# Nanobody edits against an ACR protein

The target is the ACT domain-containing protein ACR from commelinids, possibly a single domain of it.

Target sequence: MISLPNIVDVDIATHIEIHDDGPERSLLLVETADRPGLLIDLVKIISDNSVTVQSGEFDTEGLLAKAKFHVSYRGKPLIKSLKDVIVNSLRYYLRRPTTEDASF

Starting nanobody, numbered sequentially along the chain: QVQLVESGGGLVQAGGTLKLSCAASGSLSSMFLIAWYRQAPGKQRELVASIVNGVVKSYADSVKGRFTISKDNAENTLYLRMNSLKPEDTAVYYCKAEERGVDGDYDYWGQGTQVTVSS

Modelled complex:
Amino acid sequence: MISLPNIVDVDIATHIEIHDDGPERSLLLVETADRPGLLIDLVKIISDNSVTVQSGEFDTEGLLAKAKFHVSYRGKPLIKSLKDVIVNSLRYYLRRPTTEDASF
Amino acid sequence: QVQLVESGGGLVQAGGTLKLSCAASGSLSSMFLIAWYRQAPGKQRELVASIVNGVVKSYADSVKGRFTISKDNAENTLYLRMNSLKPEDTAVYYCKAEERGVDGDYDYWGQGTQVTVSS
């Protein structure tokens, strides 16, 4: 019997989607475990890649956080390579343990 | 240097309303983060509400639905409207701004305003 997924991957609650939302922006959706400073860090990661956050919503439901960002690069939707960079950067950040000592 | 000055704290009965203000000597529209924190006696300072990148608001679970953060760029002032106050909201409330500069990030804190909620 093949056991269903091992519960060693605490990232099973993490879901990241990004797709175009009209001719001038993309919609980035992030659902993940809530942690101190999450919204600040998400927006910092996006902005550090020269991606503009036009608007966004951030809400928590129990232990989960849900974020929606309307993003653009120079007034246009993100091209695929930049979408991949954003998603990979967010996943790298979100994999790290949530401890006060984890990052200096 | 940006100076932040909080006002509007005071003593209020449970269920009451207060509106805190944070006047800034520099432009709030250029700040990466503007936020309210609070510190109750014997506890760590905690984030209450924030506006990130001028556009994304967030709230601590303990205040969601009761508190509203807003800013007025023309008056260069950050606000916190607090409804349905509870004794556990008693704390010193601090205004924070974070500016991202070419030389690094800079944090600015106000001196705080006391909020006391009596039962």
């Amino acid at each position: 019997m093949i056991s269903l997924p091992n519960i060693v991957d605490v990232d099973i609650a993490t879901h990241i989607e990004i797709h175009d939302d009209g001719p001038e922006r993309s919609l980035l959706l992030v659902e993940t475990a809530d942690r101190p400073g999450l919204l600040i860090d998400l927006v910092k990661i996006i902005s550090d890649n020269s991606v503009t956050v036009q608007s966004g919503e951030f809400d928590t439901e129990g232990l989960l956080a849900k974020a929606k960002f309307h993003v653009s690069y120079r007034g246009k939707p993100l091209i695929k390579s930049l979408k991949d960079v954003i998603v990979n950067s967010l996943r790298y950040y979100l994999r790290r343990p949530t401890t006060e000592d984890a990052s200096f | 240097q940006v100076q932040l000055v909080e006002s509007g704290g005071g003593l209020v009965q449970a269920g009451g309303t207060l509106k805190l203000s944070c006047a800034a000597s520099g432009s709030l529209s250029s700040m990466f983060l503007i936020a309210w924190y609070r510190q109750a006696p014997g506890k760590q300072r905690e984030l209450v509400a924030s506006i990130v990148n001028g556009v994304v608001k967030s709230y601590a679970d303990s205040v969601k639905g009761r508190f509203t953060i807003s800013k007025d760029n023309a008056e260069n002032t950050l606000y916190l409207r607090m409804n349905s106050l509870k004794p556990e909201d008693t704390a010193v409330y601090y205004c924070k701004a974070e500016e991202r500069g070419v030389d690094g990030d800079y944090d600015y804190w106000g001196q705080g305003t006391q909020v006391t909620v009596s039962s």

All structures and binding effects here are computed predictions, not experimental measurements.

## Design 1

Q: What does V55N/R100W do to the starting nanobody?

A: Together, the edits are predicted to weaken binding greatly. At the start, V55 in CDR2 rests against the target's S55, while R100 in CDR3 lies along target K44 and forms a salt bridge with D48. Tryptophan cannot supply that charge pairing, but the variant has no reliable pose, and neither edit can be blamed alone.

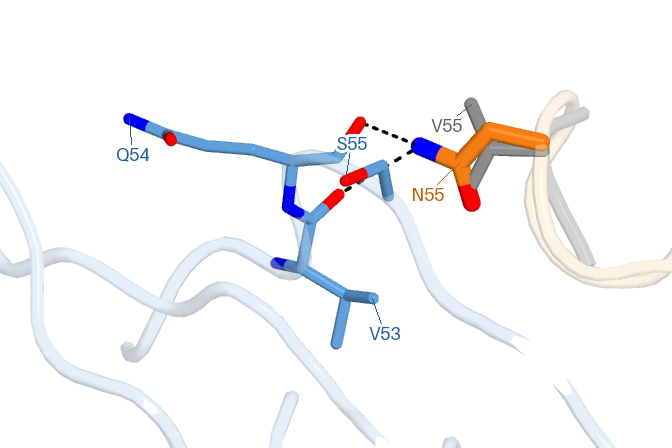
V55N near target V53, Q54 and S55, with the old side chain in gray, the new one in orange and target residues in blue. Throughout, dashed lines are the polar contacts of just the one model drawn; only those that persist from model to model count as bonds in the text.

## Design 2

Q: How does F32Q fare in CDR1?

A: It ranks far lower than the baseline, still the starting sequence. The F32 ring lies against V43 and K44 on a target helix. Glutamine is polar and offers less greasy surface, which may be why no convincing complex emerges.

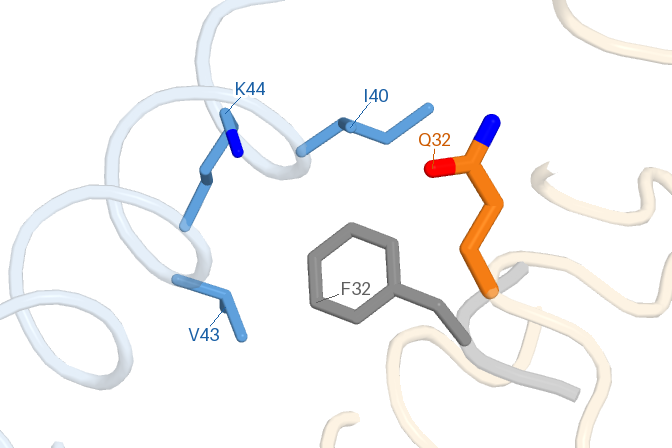
F32Q beside target I40, V43 and K44.

## Design 3

Q: What happens with L33V/D105E?

A: The pair is predicted to be neutral and is not kept. In CDR1, valine touches the target's I40 just as leucine does. In CDR3, the longer glutamate preserves the salt bridge from position 105 to target K44. Each edit retains the chemical character of its position, which plausibly explains the tolerance.

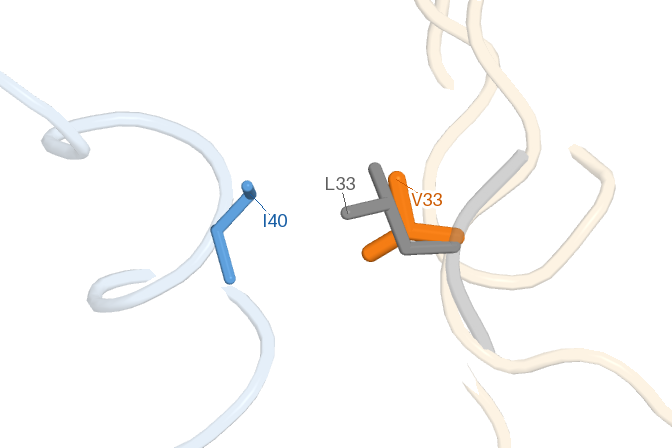
L33V next to target I40.

## Design 4

Q: What is the effect of V56Y/S58E in CDR2?

A: Predicted affinity is much lower. The nanobody's V56 nestles against target L39, G56 and F69, and its S58 meets target F58. A bulky tyrosine could crowd this largely nonpolar patch, and glutamate brings a charge to it. With no dependable pose, the two effects cannot be separated.

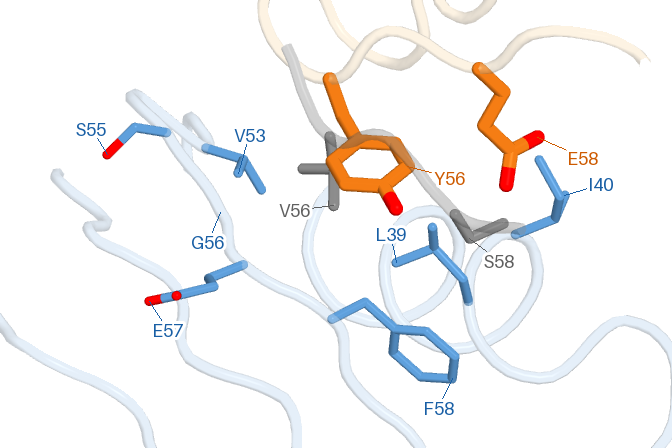
V56Y/S58E with target L39, I40, V53 and the stretch from S55 to F58.

## Design 5

Q: Where does V52S/R100E rank?

A: Far below the baseline, and without a credible binding arrangement. V52 in CDR2 sits against the target's hydrophobic L39, I40 and V43, which serine would cover poorly. Glutamate at nanobody position 100 would face target D48 with a like charge. Either change could account for the drop.

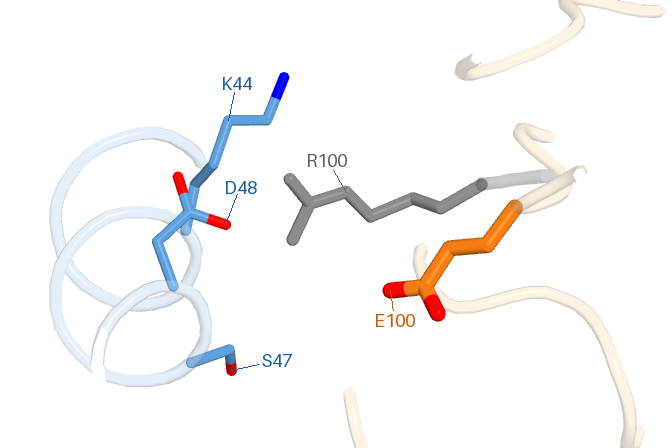
R100E, laid onto the baseline's pose, near target K44, S47 and D48.

## Design 6

Q: What about V52A on its own?

A: This edit is predicted to be strongly deleterious, leaving the binding position uncertain. Alanine is still nonpolar but lacks the branches with which valine reaches target L39, I40 and V43. The inference is that this site needs enough bulk as well as hydrophobicity.

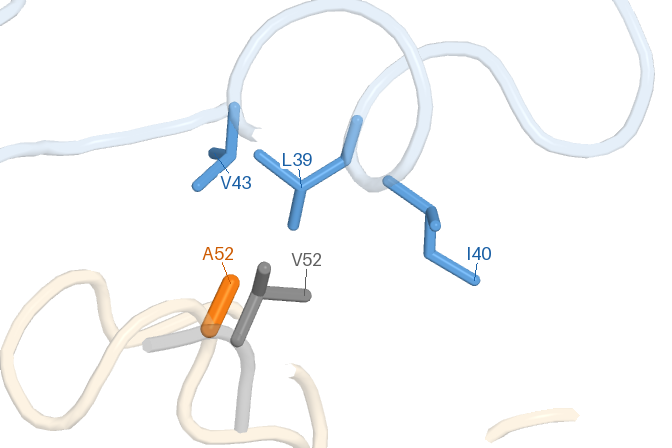
V52A facing target L39, I40 and V43.

## Design 7

Q: How does V55D compare with the baseline?

A: It comes out ahead in the prediction and becomes the new baseline. Valine leans on the target's S55, whereas aspartate has no persistent partner. Elsewhere, nanobody N53 leaves target V43, the bridge from D105 to target K44 disappears, and nanobody D61 approaches the like-charged target D34. These contacts do not explain the gain.

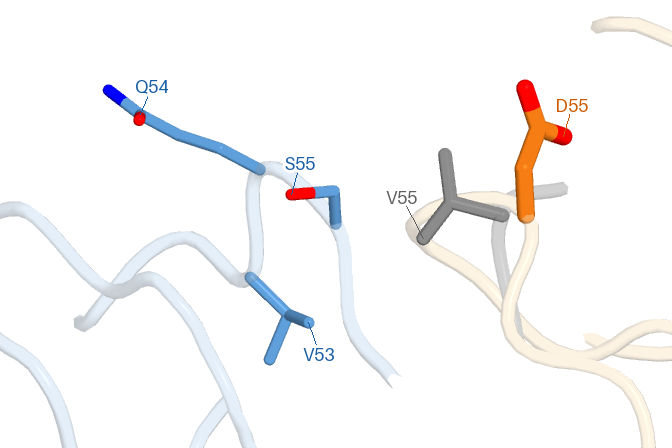
V55D alongside target V53, Q54 and S55.

## Design 8

Q: What does E98R do in CDR3?

A: It is predicted to weaken binding sharply. The nanobody's E98 forms a salt bridge with target K44. Arginine would replace that attraction with repulsion and add bulk, a likely reason that the variant finds no trustworthy pose.

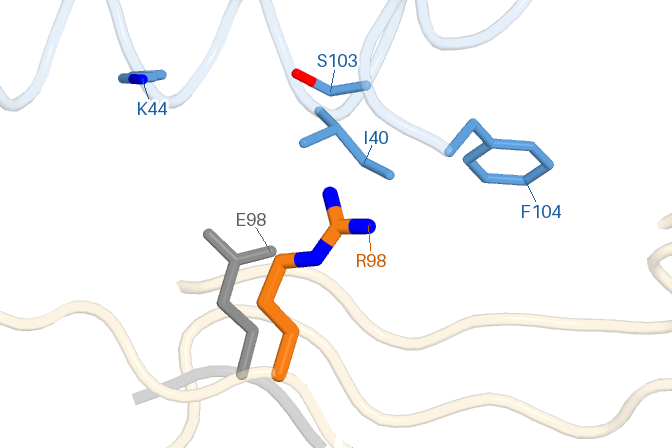
E98R with target I40, K44, S103 and F104.

## Design 9

Q: How does the nanobody respond to G54F/V56H?

A: The variant falls far behind in the prediction, with no well-defined complex. G54 in CDR2 only grazes the target strand from V53 to G56, and a phenyl ring may not fit there. Histidine puts a polar ring where the nanobody's V56 meets target L39, G56, E57 and F69. The share of each edit is unknown.

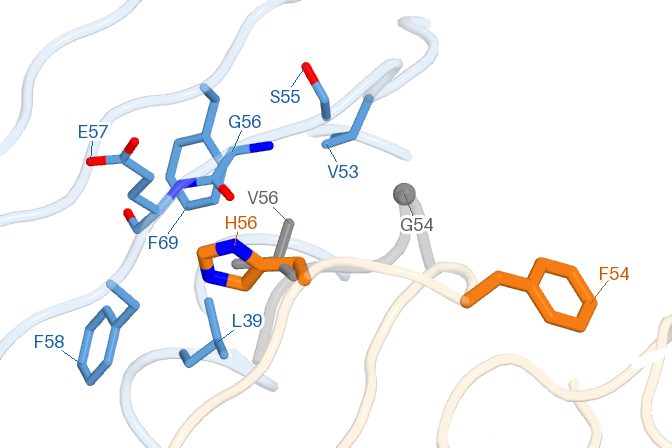
G54F/V56H, laid onto the baseline's pose, with target L39, V53, S55 to F58, and F69.

## Design 10

Q: What comes of E98Q/V102P in CDR3?

A: Predicted affinity is higher, and both edits join V55D in the baseline. Q98 makes a hydrogen bond to target K44 in place of the salt bridge, so a negative charge appears dispensable here. Position 102 has no lasting target contact as either valine or proline, though proline may stiffen the loop.

Elsewhere, the nanobody's framework residues Y37 and R45 now meet target F104, and its N53 returns to target V43. These additions may help, but the gain cannot be assigned to either edit.

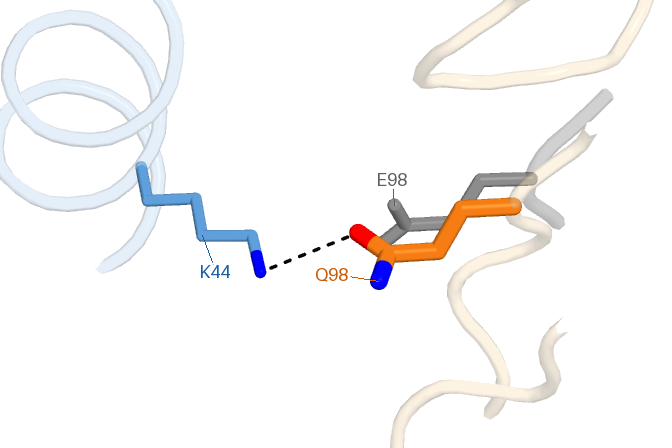
E98Q next to target K44.

## Design 11

Q: How does R100K fare?

A: It ranks lower than the baseline. Lysine keeps the salt bridge to target D48 but gives up arginine's contact with target K44. This suggests that charge is only part of the job, and that arginine's longer side chain and flat tip provide useful packing.

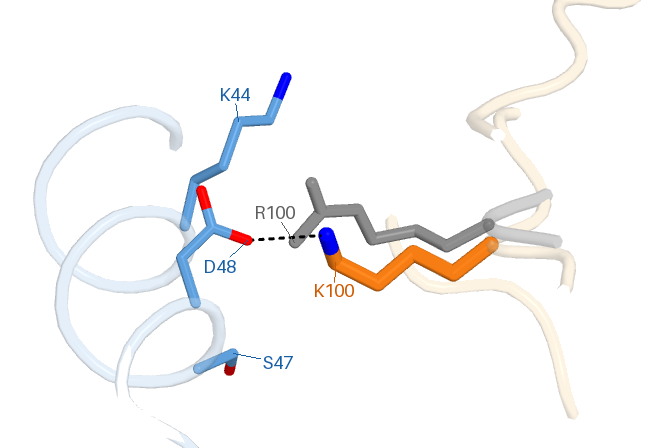
R100K near target K44, S47 and D48.

## Design 12

Q: What is the effect of F32K?

A: The prediction puts it far behind, with no reliable placement on the target. Lysine removes the ring that covers target V43 and K44 and brings a positive charge close to the latter. Since uncharged glutamine also fares badly, loss of the hydrophobic ring is the likelier common cause.

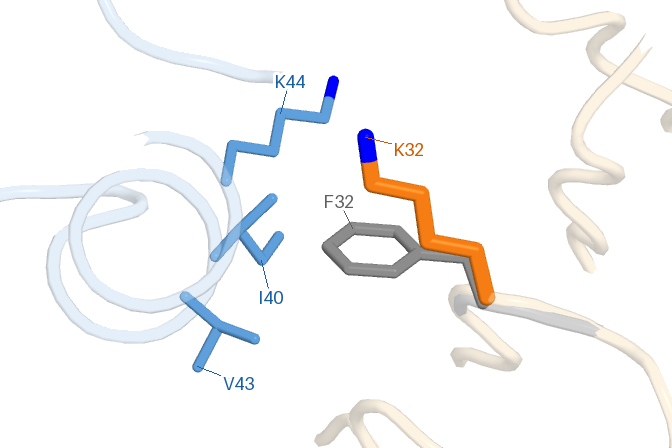
F32K, laid onto the baseline's pose, beside target I40, V43 and K44.

## Design 13

Q: What happens with L33P?

A: It is predicted to be highly deleterious. Proline still touches target I40, and nanobody S50 now does too. However, the nanobody's Y37 and R45 lose target F104, and its D55 loses a hydrogen bond that the baseline makes to the backbone of target G56. Valine is tolerated here in design 3, so proline's constrained backbone may be shifting the wider interface.

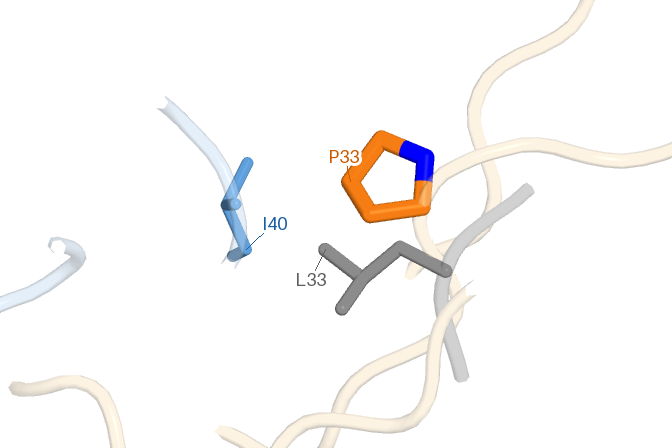
L33P next to target I40.

## Design 14

Q: Where does K57D in CDR2 rank?

A: Much lower, and its pose is unresolved. The nanobody's K57 only brushes target L39 and F58, so direct contacts do little to explain the result. The charge reversal might disturb CDR2 or its attraction to the target, but that is conjecture.

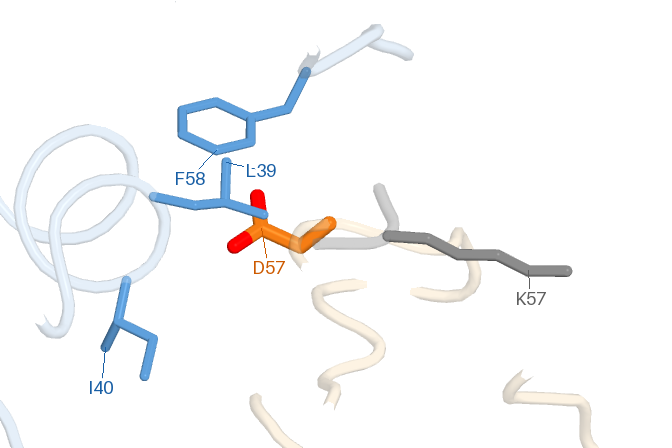
K57D, laid onto the baseline's pose, near target L39, I40 and F58.

## Design 15

Q: What does D55E/D105E do?

A: Predicted affinity drops steeply, and no clear pose remains. In the baseline, D55 hydrogen-bonds to the backbone of target G56, and D105 again pairs with target K44. Both edits keep the charge and lengthen the side chain. D105E is part of the neutral design 3, which casts suspicion on D55E, although that comparison involves a different baseline.

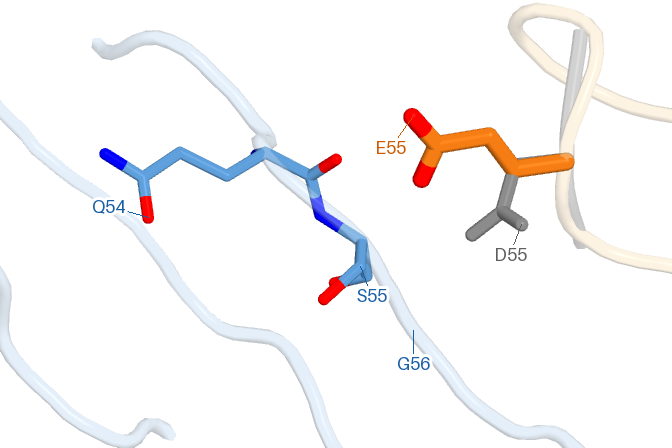
D55E, laid onto the baseline's pose, with target Q54, S55 and G56.

## Design 16

Q: How does V56N compare?

A: It ranks far lower and yields no convincing complex. The baseline's V56 fits against target L39, G56, E57 and F58. Asparagine is of similar size but polar, so burying its amide without good hydrogen-bond partners is probably costly.

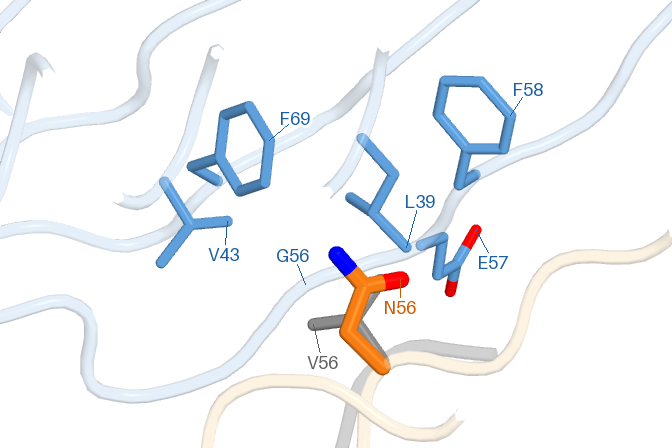
V56N, laid onto the baseline's pose, with target L39, V43, G56, E57, F58 and F69.

## Design 17

Q: How does V56I compare?

A: It is predicted to strengthen binding and is carried forward. Isoleucine keeps the contacts with target L39, G56 and E57 and touches F69 in place of F58. Nanobody D55 loses its hydrogen bond to the target backbone, yet the design still gains. A slightly larger aliphatic side chain probably fills this site better, consistent with the poor showing of variants carrying asparagine, histidine or tyrosine.

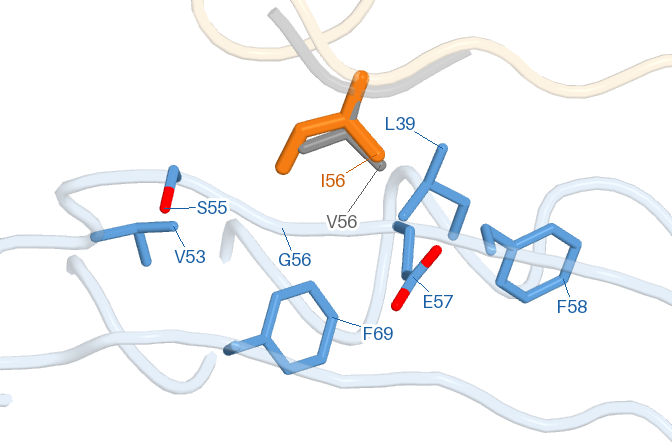
V56I with target L39, V53, S55 to F58, and F69.

## The resulting nanobody

The best design overall is design 17, which carries V55D/V56I/E98Q/V102P. It ranks far higher than the start, and its interface is predicted with confidence.

Final sequence: QVQLVESGGGLVQAGGTLKLSCAASGSLSSMFLIAWYRQAPGKQRELVASIVNGDIKSYADSVKGRFTISKDNAENTLYLRMNSLKPEDTAVYYCKAQERGPDGDYDYWGQGTQVTVSS

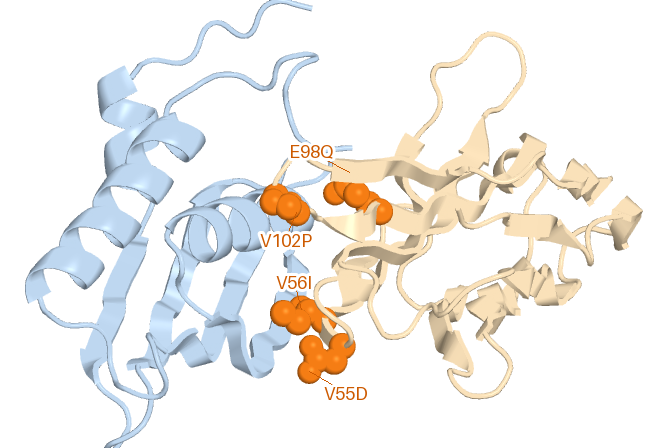
The whole final complex, with the target in pale blue, the nanobody in pale orange and side chains that differ from the start as orange spheres.

## What this target wants from a binder

The predictions favor hydrophobic cover for the target's helical L39, I40 and V43 and the neighboring strand. On the nanobody, that means an aromatic F32, leucine or possibly valine at 33, valine at 52 and isoleucine at 56. Nanobody N53 and S58 border this patch, with N53 also hydrogen-bonding to the backbone of target V53.

Around the target's K44 and D48, they favor polar partners in CDR3. Q98 hydrogen-bonds to K44, an acid at 105 pairs with it, and R100 lies along it while bridging to D48. Farther out, nanobody K64 hydrogen-bonds to target T60, while Y37 and K96 engage target F104, though none of these positions is tested by an edit. Aspartate is preferred to valine at nanobody position 55, for reasons the contacts leave unclear.

The predictions argue against polar residues at nanobody positions 32 and 56, a smaller side chain at 52, proline at 33, charge reversal at 57 or 98, and even lysine at 100. Bulk at 54 and glutamate at 55 or 58 are also suspect, although those edits appear only in combinations.